The target was a bacterial RidA family protein with this sequence: MSIERLETKQRMSRIVKHNGTIYLCGQVAADALTGIQEQTQTMLDKVESLLEQAGSDKEHILSATIYIRDMKDFAAMNEVWDAWVPEGFAPARACVEARMARAELLVEISVIAAEK

The starting binder was a 125-residue nanobody: DVQLVESGGGLVQPGGSLRLSCAASGRTISKDIVGWFRQAPGKEREFVVAIWPQGFTNDAVSLEGRFTISRDNAKNTVYLQINSLRPEDTAVYYCASFPYRPFYTSRNAEYYDYWGQGTLVTVSS

The predicted pose of the binder on its target:
Amino acid sequence: MSIERLETKQRMSRIVKHNGTIYLCGQVAADALTGIQEQTQTMLDKVESLLEQAGSDKEHILSATIYIRDMKDFAAMNEVWDAWVPEGFAPARACVEARMARAELLVEISVIAAEK
Amino acid sequence: DVQLVESGGGLVQPGGSLRLSCAASGRTISKDIVGWFRQAPGKEREFVVAIWPQGFTNDAVSLEGRFTISRDNAKNTVYLQINSLRPEDTAVYYCASFPYRPFYTSRNAEYYDYWGQGTLVTVSS
Repeated sequence: MSIERLETKQRMSRIVKHNGTIYLCGQVAADALTGIQEQTQTMLDKVESLLEQAGSDKEHILSATIYIRDMKDFAAMNEVWDAWVPEGFAPARACVEARMARAELLVEISVIAAEK
Repeated sequence: DVQLVESGGGLVQPGGSLRLSCAASGRTISKDIVGWFRQAPGKEREFVVAIWPQGFTNDAVSLEGRFTISRDNAKNTVYLQINSLRPEDTAVYYCASFPYRPFYTSRNAEYYDYWGQGTLVTVSS
């Protein structure tokens, strides 16, 4: 099957689809000058919006890799994540410490999902 | 008719504490993001702190954690606890709210639908 790329830019596509699998580009907060919980919530809002655009939803996420600037924020980030994830539909998740492209970013996520 | 009414402002000594209240009527704010902003004389209005319906908070880093927001949904009221007051905290403090909407962020005053008239906090020298 062909590869479908949506919102393609010079360096990346926001959505790539192939064989019923959806790959989102990394998502970050809408406002990087906010604390970890607001950054996480607005980041997940973006994930949900892109999944809907791609014909998926948060029940169909296969893999989620969370990059967090400092593990001291892990519990606070998880409070937001746990409220967002549908019961029984948690994806394969990793959370690791990393520096993101901008110093203000406290969290970033890479999502792979299935089409509905 | 929606109203947000701030109270609790006044004159306070440096190092002191003050608790501001924001009581809402005409709308239940339990599902709103509620924020506090302030405007010192001759300065632009600035973000202080906000609380999300789920209890998440975001505060301005420059305020060093001295400003704590809390919510009492039974009273349809939000509070701002201000500790270790400094002369530069002198300002009119405004309460504001908007219903949670995806992509809307707490620091952007343009997203707030409802605003109080403000309460003056003066920190003496």

Residues are numbered sequentially along each chain, not by an antibody scheme. All structures and binding outcomes described here were predicted computationally, and none was measured.

The site comprised a helical surface of the target, carrying Gln37, Glu38, Gln41, Thr42, Asp45, Lys46 and Ser49, together with the preceding loop from Ala30 to Gly35 and a second helical patch around Val80. The nanobody's CDR2 presented Trp52, Phe56 and Asn58 near the start of the main helix. Its CDR3 set Tyr100, Pro102 and Phe103 around target Asp45, placed Ser106 at target Glu38, and reached the target loop with Thr105 and Arg107. Each trial was built on, and compared with, the best design so far, called the reference.

## Trial 1: positions 56 and 105

The first trial made p.Phe56Tyr + p.Thr105Ile in the binder. Phe56 had rested against target Gln37, Glu79 and Val80, and Thr105 against target Asp31. Predicted binding was far weaker, and the nanobody could not be placed with confidence. Either the hydroxyl added at 56 or the one lost at 105 might have mattered, but their effects could not be separated.

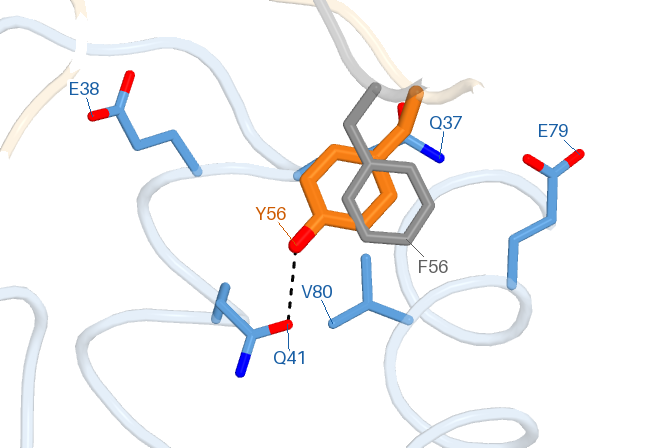
The p.Phe56Tyr mutation, with the old side chain gray, the new one orange, and target Gln37, Glu38, Gln41, Glu79 and Val80 blue. Throughout, dashed lines are the polar contacts of just the one model drawn; the discussion ignores those that don't recur across predictions.

## Trial 2: position 106

The mutation p.Ser106Leu replaced a serine that hydrogen-bonded to target Glu38 through both backbone and side chain. It greatly weakened predicted binding and left no reliable model of the complex. Leucine has no hydroxyl to offer a carboxylate, and its bulk probably also kept the backbone from approaching.

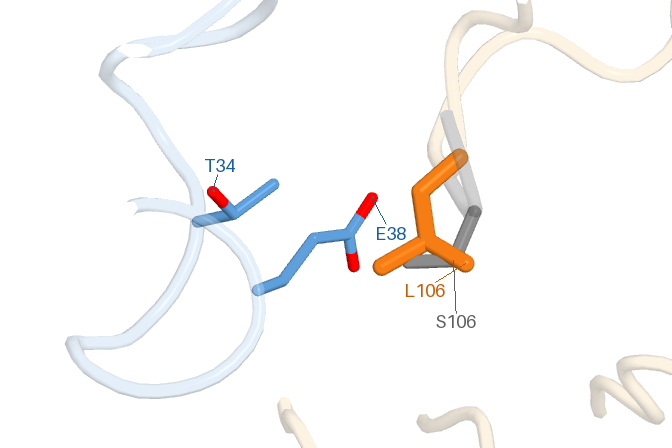
The p.Ser106Leu variant, laid onto the reference pose beside target Thr34 and Glu38.

## Trial 3: position 52

Binder Trp52, which lay against target Glu38, was shortened by p.Trp52Thr. Predicted binding became much weaker, with no convincing bound arrangement. A small, branched threonine presumably could not cover the surface that the broad indole had covered.

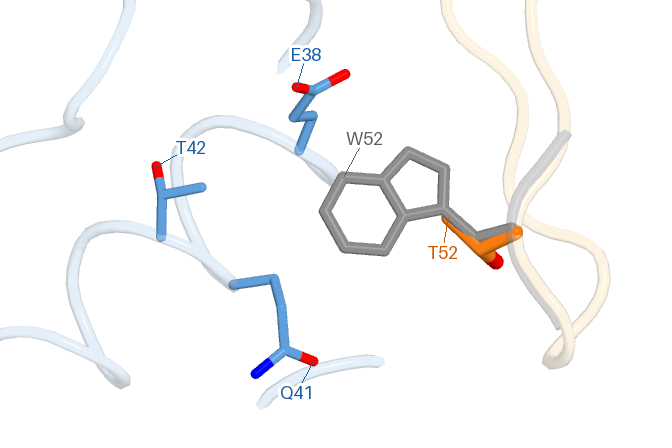
The p.Trp52Thr variant, superposed on the reference pose with target Glu38, Gln41 and Thr42.

## Trial 4: position 54

Next, p.Gln54Lys changed a CDR2 residue that only grazed target Gln41. Predicted binding was essentially unchanged, and the mutation was not kept. The lysine merely brushed target Ala83, suggesting a position at the rim where neither side chain contributed much.

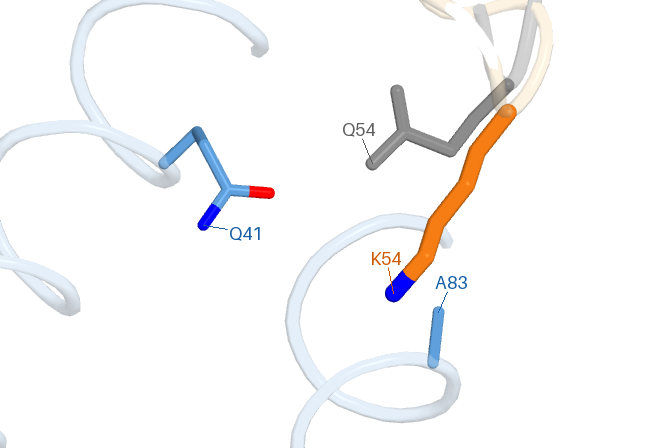
The p.Gln54Lys mutation, shown with target Gln41 and Ala83.

## Trial 5: positions 102 and 105

In CDR3, p.Pro102Tyr + p.Thr105Arg replaced residues in contact with target Asp45 and Asp31, respectively. The pair gave far weaker predicted binding and no trustworthy pose. Losing proline may have loosened the loop, or either larger side chain may have crowded the interface.

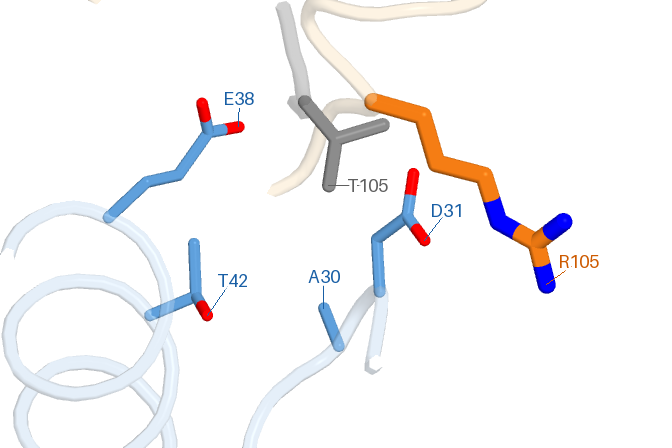
The p.Thr105Arg mutation, overlaid on the reference pose near target Ala30, Asp31, Glu38 and Thr42.

## Trial 6: position 56

On its own, p.Phe56Leu removed the ring that sat against target Gln37, Glu79 and Val80. Binding was predicted to be much weaker, and the nanobody's placement became uncertain. Because leucine is also hydrophobic, the patch seemed to need something more specific, probably the reach and flat face of phenylalanine.

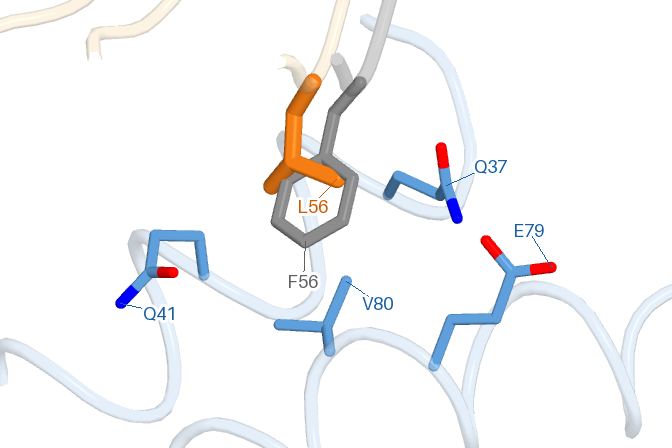
The p.Phe56Leu mutation among target Gln37, Gln41, Glu79 and Val80.

## Trial 7: positions 57 and 103

This trial combined p.Thr57Ile + p.Phe103Tyr. Thr57 had made only glancing contact with target Gln37. Phe103 had lain across target Asp45, Lys46 and Ser49, with its backbone hydrogen-bonded to Asp45. Predicted binding was stronger, and both mutations entered the reference.

Ile57 had no persistent contact with the target. Tyr103 no longer packed against Asp45, but kept the backbone bond and the other contacts, and added a hydrogen bond to target Ser49. That bond was a plausible source of the gain, although an indirect effect of Ile57 could not be excluded.

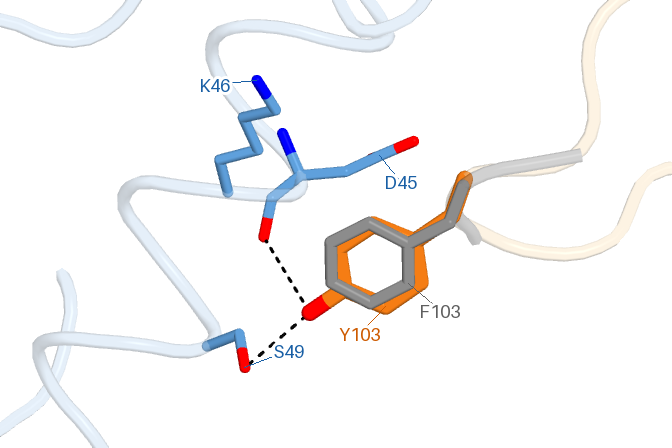
The p.Phe103Tyr mutation beside target Asp45, Lys46 and Ser49.

## Trial 8: positions 58 and 103

With p.Asn58Ser + p.Tyr103His, the new tyrosine was exchanged along with an asparagine that touched target Thr34 and hydrogen-bonded to the backbone of target Gly35. Predicted binding came out weaker.

Ser58 contacted and hydrogen-bonded to target Glu38 instead of the loop. His103 kept the bonds to target Asp45 and Ser49, but leaned on Asp45 rather than Lys46 and Ser49. Elsewhere, binder Trp52 lost a hydrogen bond to Glu38, and binder Thr105 lost contact with target Ala30. A looser hold on the target loop may have contributed, though neither mutation was isolated.

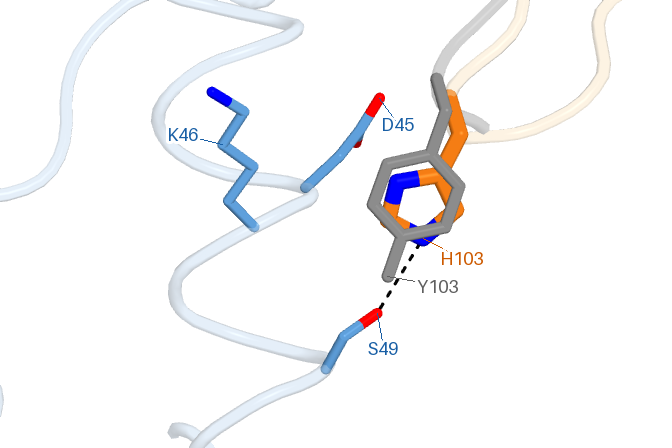
The p.Tyr103His mutation with target Asp45, Lys46 and Ser49.

## Trial 9: positions 56 and 105

The pair p.Phe56Lys + p.Thr105Tyr altered the ring now lying on target Gln37 and Val80 and the threonine on target Ala30 and Asp31. Far weaker predicted binding followed, without a dependable pose. A charge beside valine and a bulky ring against the target loop were both plausible liabilities.

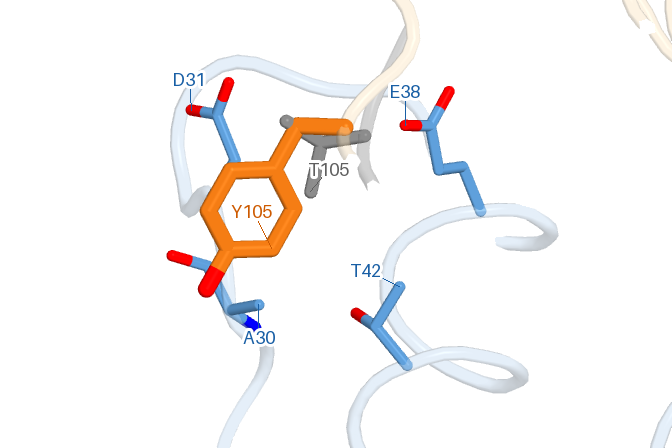
The p.Thr105Tyr mutation, laid onto the reference pose with target Ala30, Asp31, Glu38 and Thr42.

## Trial 10: positions 56 and 103

Here p.Phe56Met + p.Tyr103Phe changed the contact with target Gln37 and Val80 and removed the hydroxyl near target Ser49. Predicted binding weakened sharply, and no pose was well supported. Since Phe103 had been compatible with the starting complex, suspicion fell mainly on the flexible methionine as a substitute for a rigid ring.

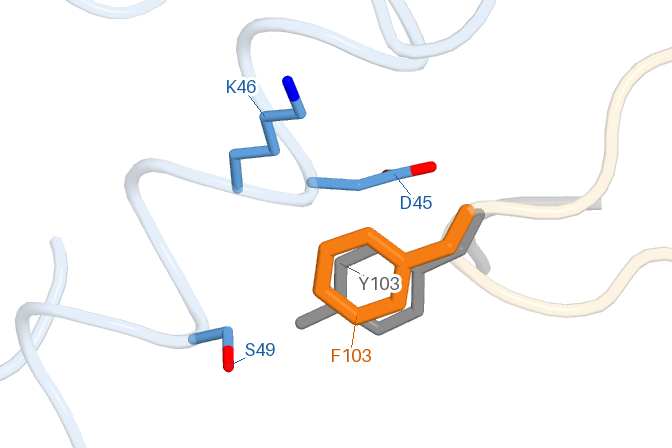
The p.Tyr103Phe mutation next to target Asp45, Lys46 and Ser49.

## Trial 11: position 103

The single mutation p.Tyr103Glu put a carboxylate where tyrosine had contacted target Lys46 and Ser49. Predicted binding was far weaker, so tyrosine stayed. There was no reliable complex to inspect, but in this sequence background, extra negative charge near target Asp45 may have been costly.

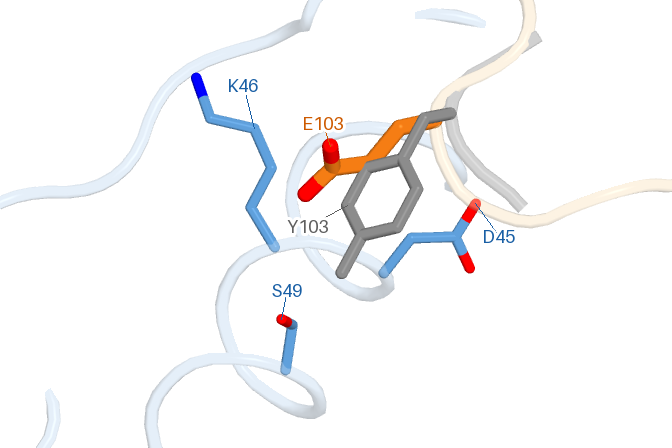
The p.Tyr103Glu mutation alongside target Asp45, Lys46 and Ser49.

## Trial 12: positions 103 and 107

In p.Tyr103Ser + p.Arg107Tyr, the same tyrosine was replaced together with an arginine that formed a salt bridge to target Asp31 and lay along target Leu33 and Thr34. The result was weaker predicted binding, in a different pose. Ser103 retained only the backbone bond to target Asp45, while Tyr107 met target Glu52 and Gln53. Losing the salt bridge may have released the nanobody from the target loop, though the smaller residue at 103 could also have contributed.

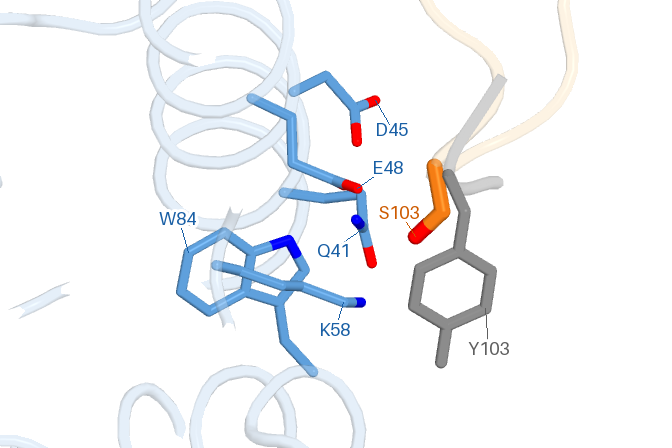
The p.Tyr103Ser mutation, with the old binder laid onto the new pose, near target Gln41, Asp45, Glu48, Lys58 and Trp84.

## Trial 13: position 100

Before p.Tyr100Arg, the binder's tyrosine rested on target Gln41 and hydrogen-bonded to target Asp45. The mutation made predicted binding stronger and was carried forward. Arg100 preserved the Gln41 contact and formed a salt bridge with Asp45. The likely advantage was a charged partner for the aspartate, on a side chain still long and flat enough to lie against the glutamine.

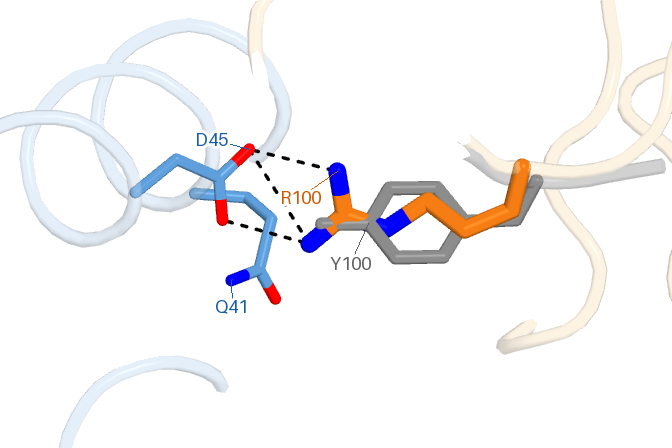
The p.Tyr100Arg mutation with target Gln41 and Asp45.

## Trial 14: positions 100 and 107

The combination p.Arg100Asn + p.Arg107His replaced the arginines paired with target Asp45 and Asp31. Predicted binding was much weaker, and the complex could not be modelled confidently. Both replacements are shorter and largely uncharged, so probably neither could sustain a salt bridge.

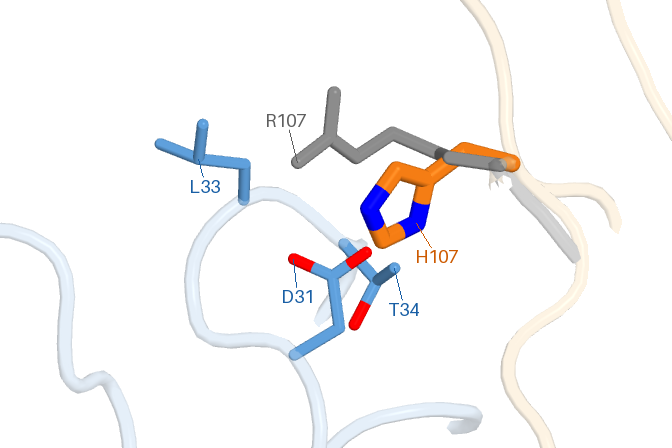
The p.Arg107His mutation, superposed on the reference pose by target Asp31, Leu33 and Thr34.

## Trial 15: position 100

With p.Arg100Lys, another cation replaced the arginine that touched target Gln41 and paired with target Asp45. This weakened predicted binding.

Lys100 kept the salt bridge but lay against Asp45 instead of Gln41. Binder Trp52 lost its hydrogen bond to target Glu38 and its contact with Gln41, and binder Pro102 came away from Asp45. New contacts from binder Asn58 to Glu38 and binder Tyr104 to target Thr42 apparently did not compensate. Charge alone seemed insufficient, and arginine's shape may have helped seat its neighbours.

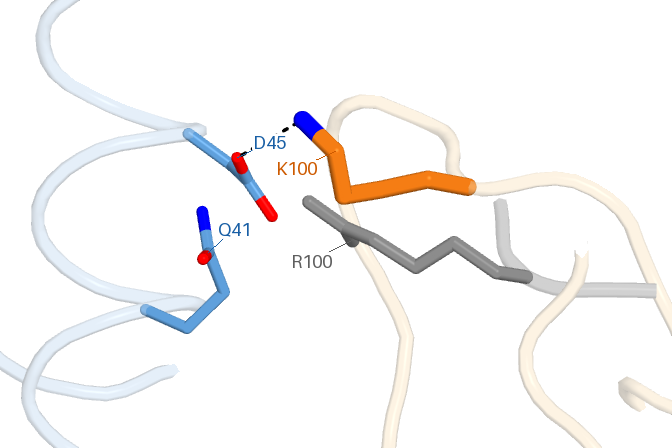
The p.Arg100Lys mutation beside target Gln41 and Asp45.

## Trial 16: position 107

The mutation p.Arg107Val changed only the arginine that bridged to target Asp31 and ran along target Leu33 and Thr34. Predicted binding became far weaker, leaving no credible pose. This isolated the importance of position 107, where valine presumably lacked both the charge and the length to engage the target loop.

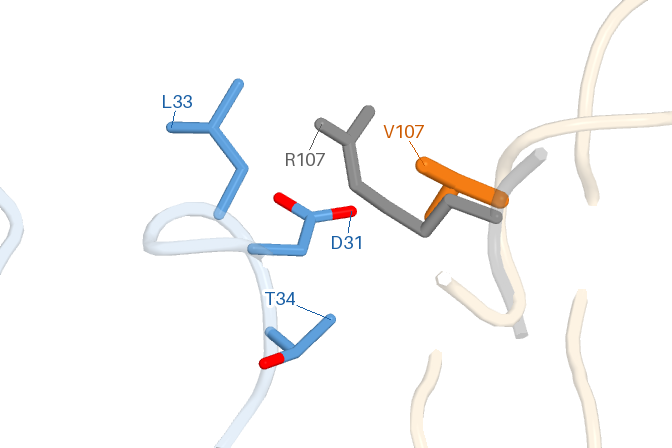
The p.Arg107Val variant, overlaid on the reference pose with target Asp31, Leu33 and Thr34.

## Trial 17: position 103

The mutation p.Tyr103Glu was made again, on the current reference, where tyrosine still contacted target Lys46 and hydrogen-bonded to target Ser49. This time predicted binding was stronger, and the variant became the reference. Glu103 kept the backbone bond to target Asp45 and lay against Asp45 and Lys46. It gave up Ser49, and no salt bridge to Lys46 was seen.

This variant differed from that of trial 11 only in having Arg100 rather than Tyr100. The arginine may have offset the charge of Asp45 enough to accommodate a nearby glutamate, but the contacts did not explain why glutamate surpassed tyrosine.

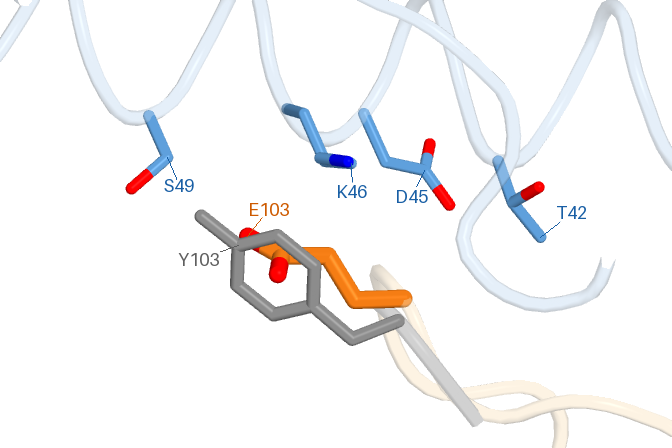
The p.Tyr103Glu mutation among target Thr42, Asp45, Lys46 and Ser49.

## The resulting design

The best design carried p.Thr57Ile + p.Tyr100Arg + p.Phe103Glu relative to the start. Its predicted binding was far stronger than that of the starting nanobody, and its interface was modelled with confidence.

Its sequence was: DVQLVESGGGLVQPGGSLRLSCAASGRTISKDIVGWFRQAPGKEREFVVAIWPQGFINDAVSLEGRFTISRDNAKNTVYLQINSLRPEDTAVYYCASFPRRPEYTSRNAEYYDYWGQGTLVTVSS

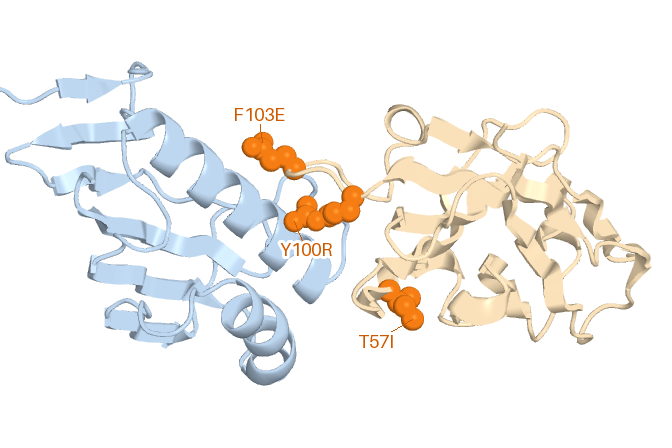
The final complex, with the target pale blue, the binder pale orange, and side chains that differ from the start as orange spheres.

The predictions favored a binder that met the target's acidic residues with well-fitted partners. These were arginine at 100 for target Asp45, arginine at 107 for target Asp31 and its loop, and a broad tryptophan at 52 with a small, hydrogen-bonding serine at 106 for target Glu38. Phenylalanine was preferred at 56, against target Gln37 and Val80. Position 103 held Asp45 through its backbone, and its best side chain depended on context, with glutamate favored only alongside binder Arg100.

Binder Asn58, Pro102 and Thr105 completed the interface and seemed worth keeping, although they were only changed in paired mutations. The predictions argued against shrinking 52, removing the ring at 56, putting a bulky hydrophobic residue at 106, or replacing either arginine, even with lysine at 100.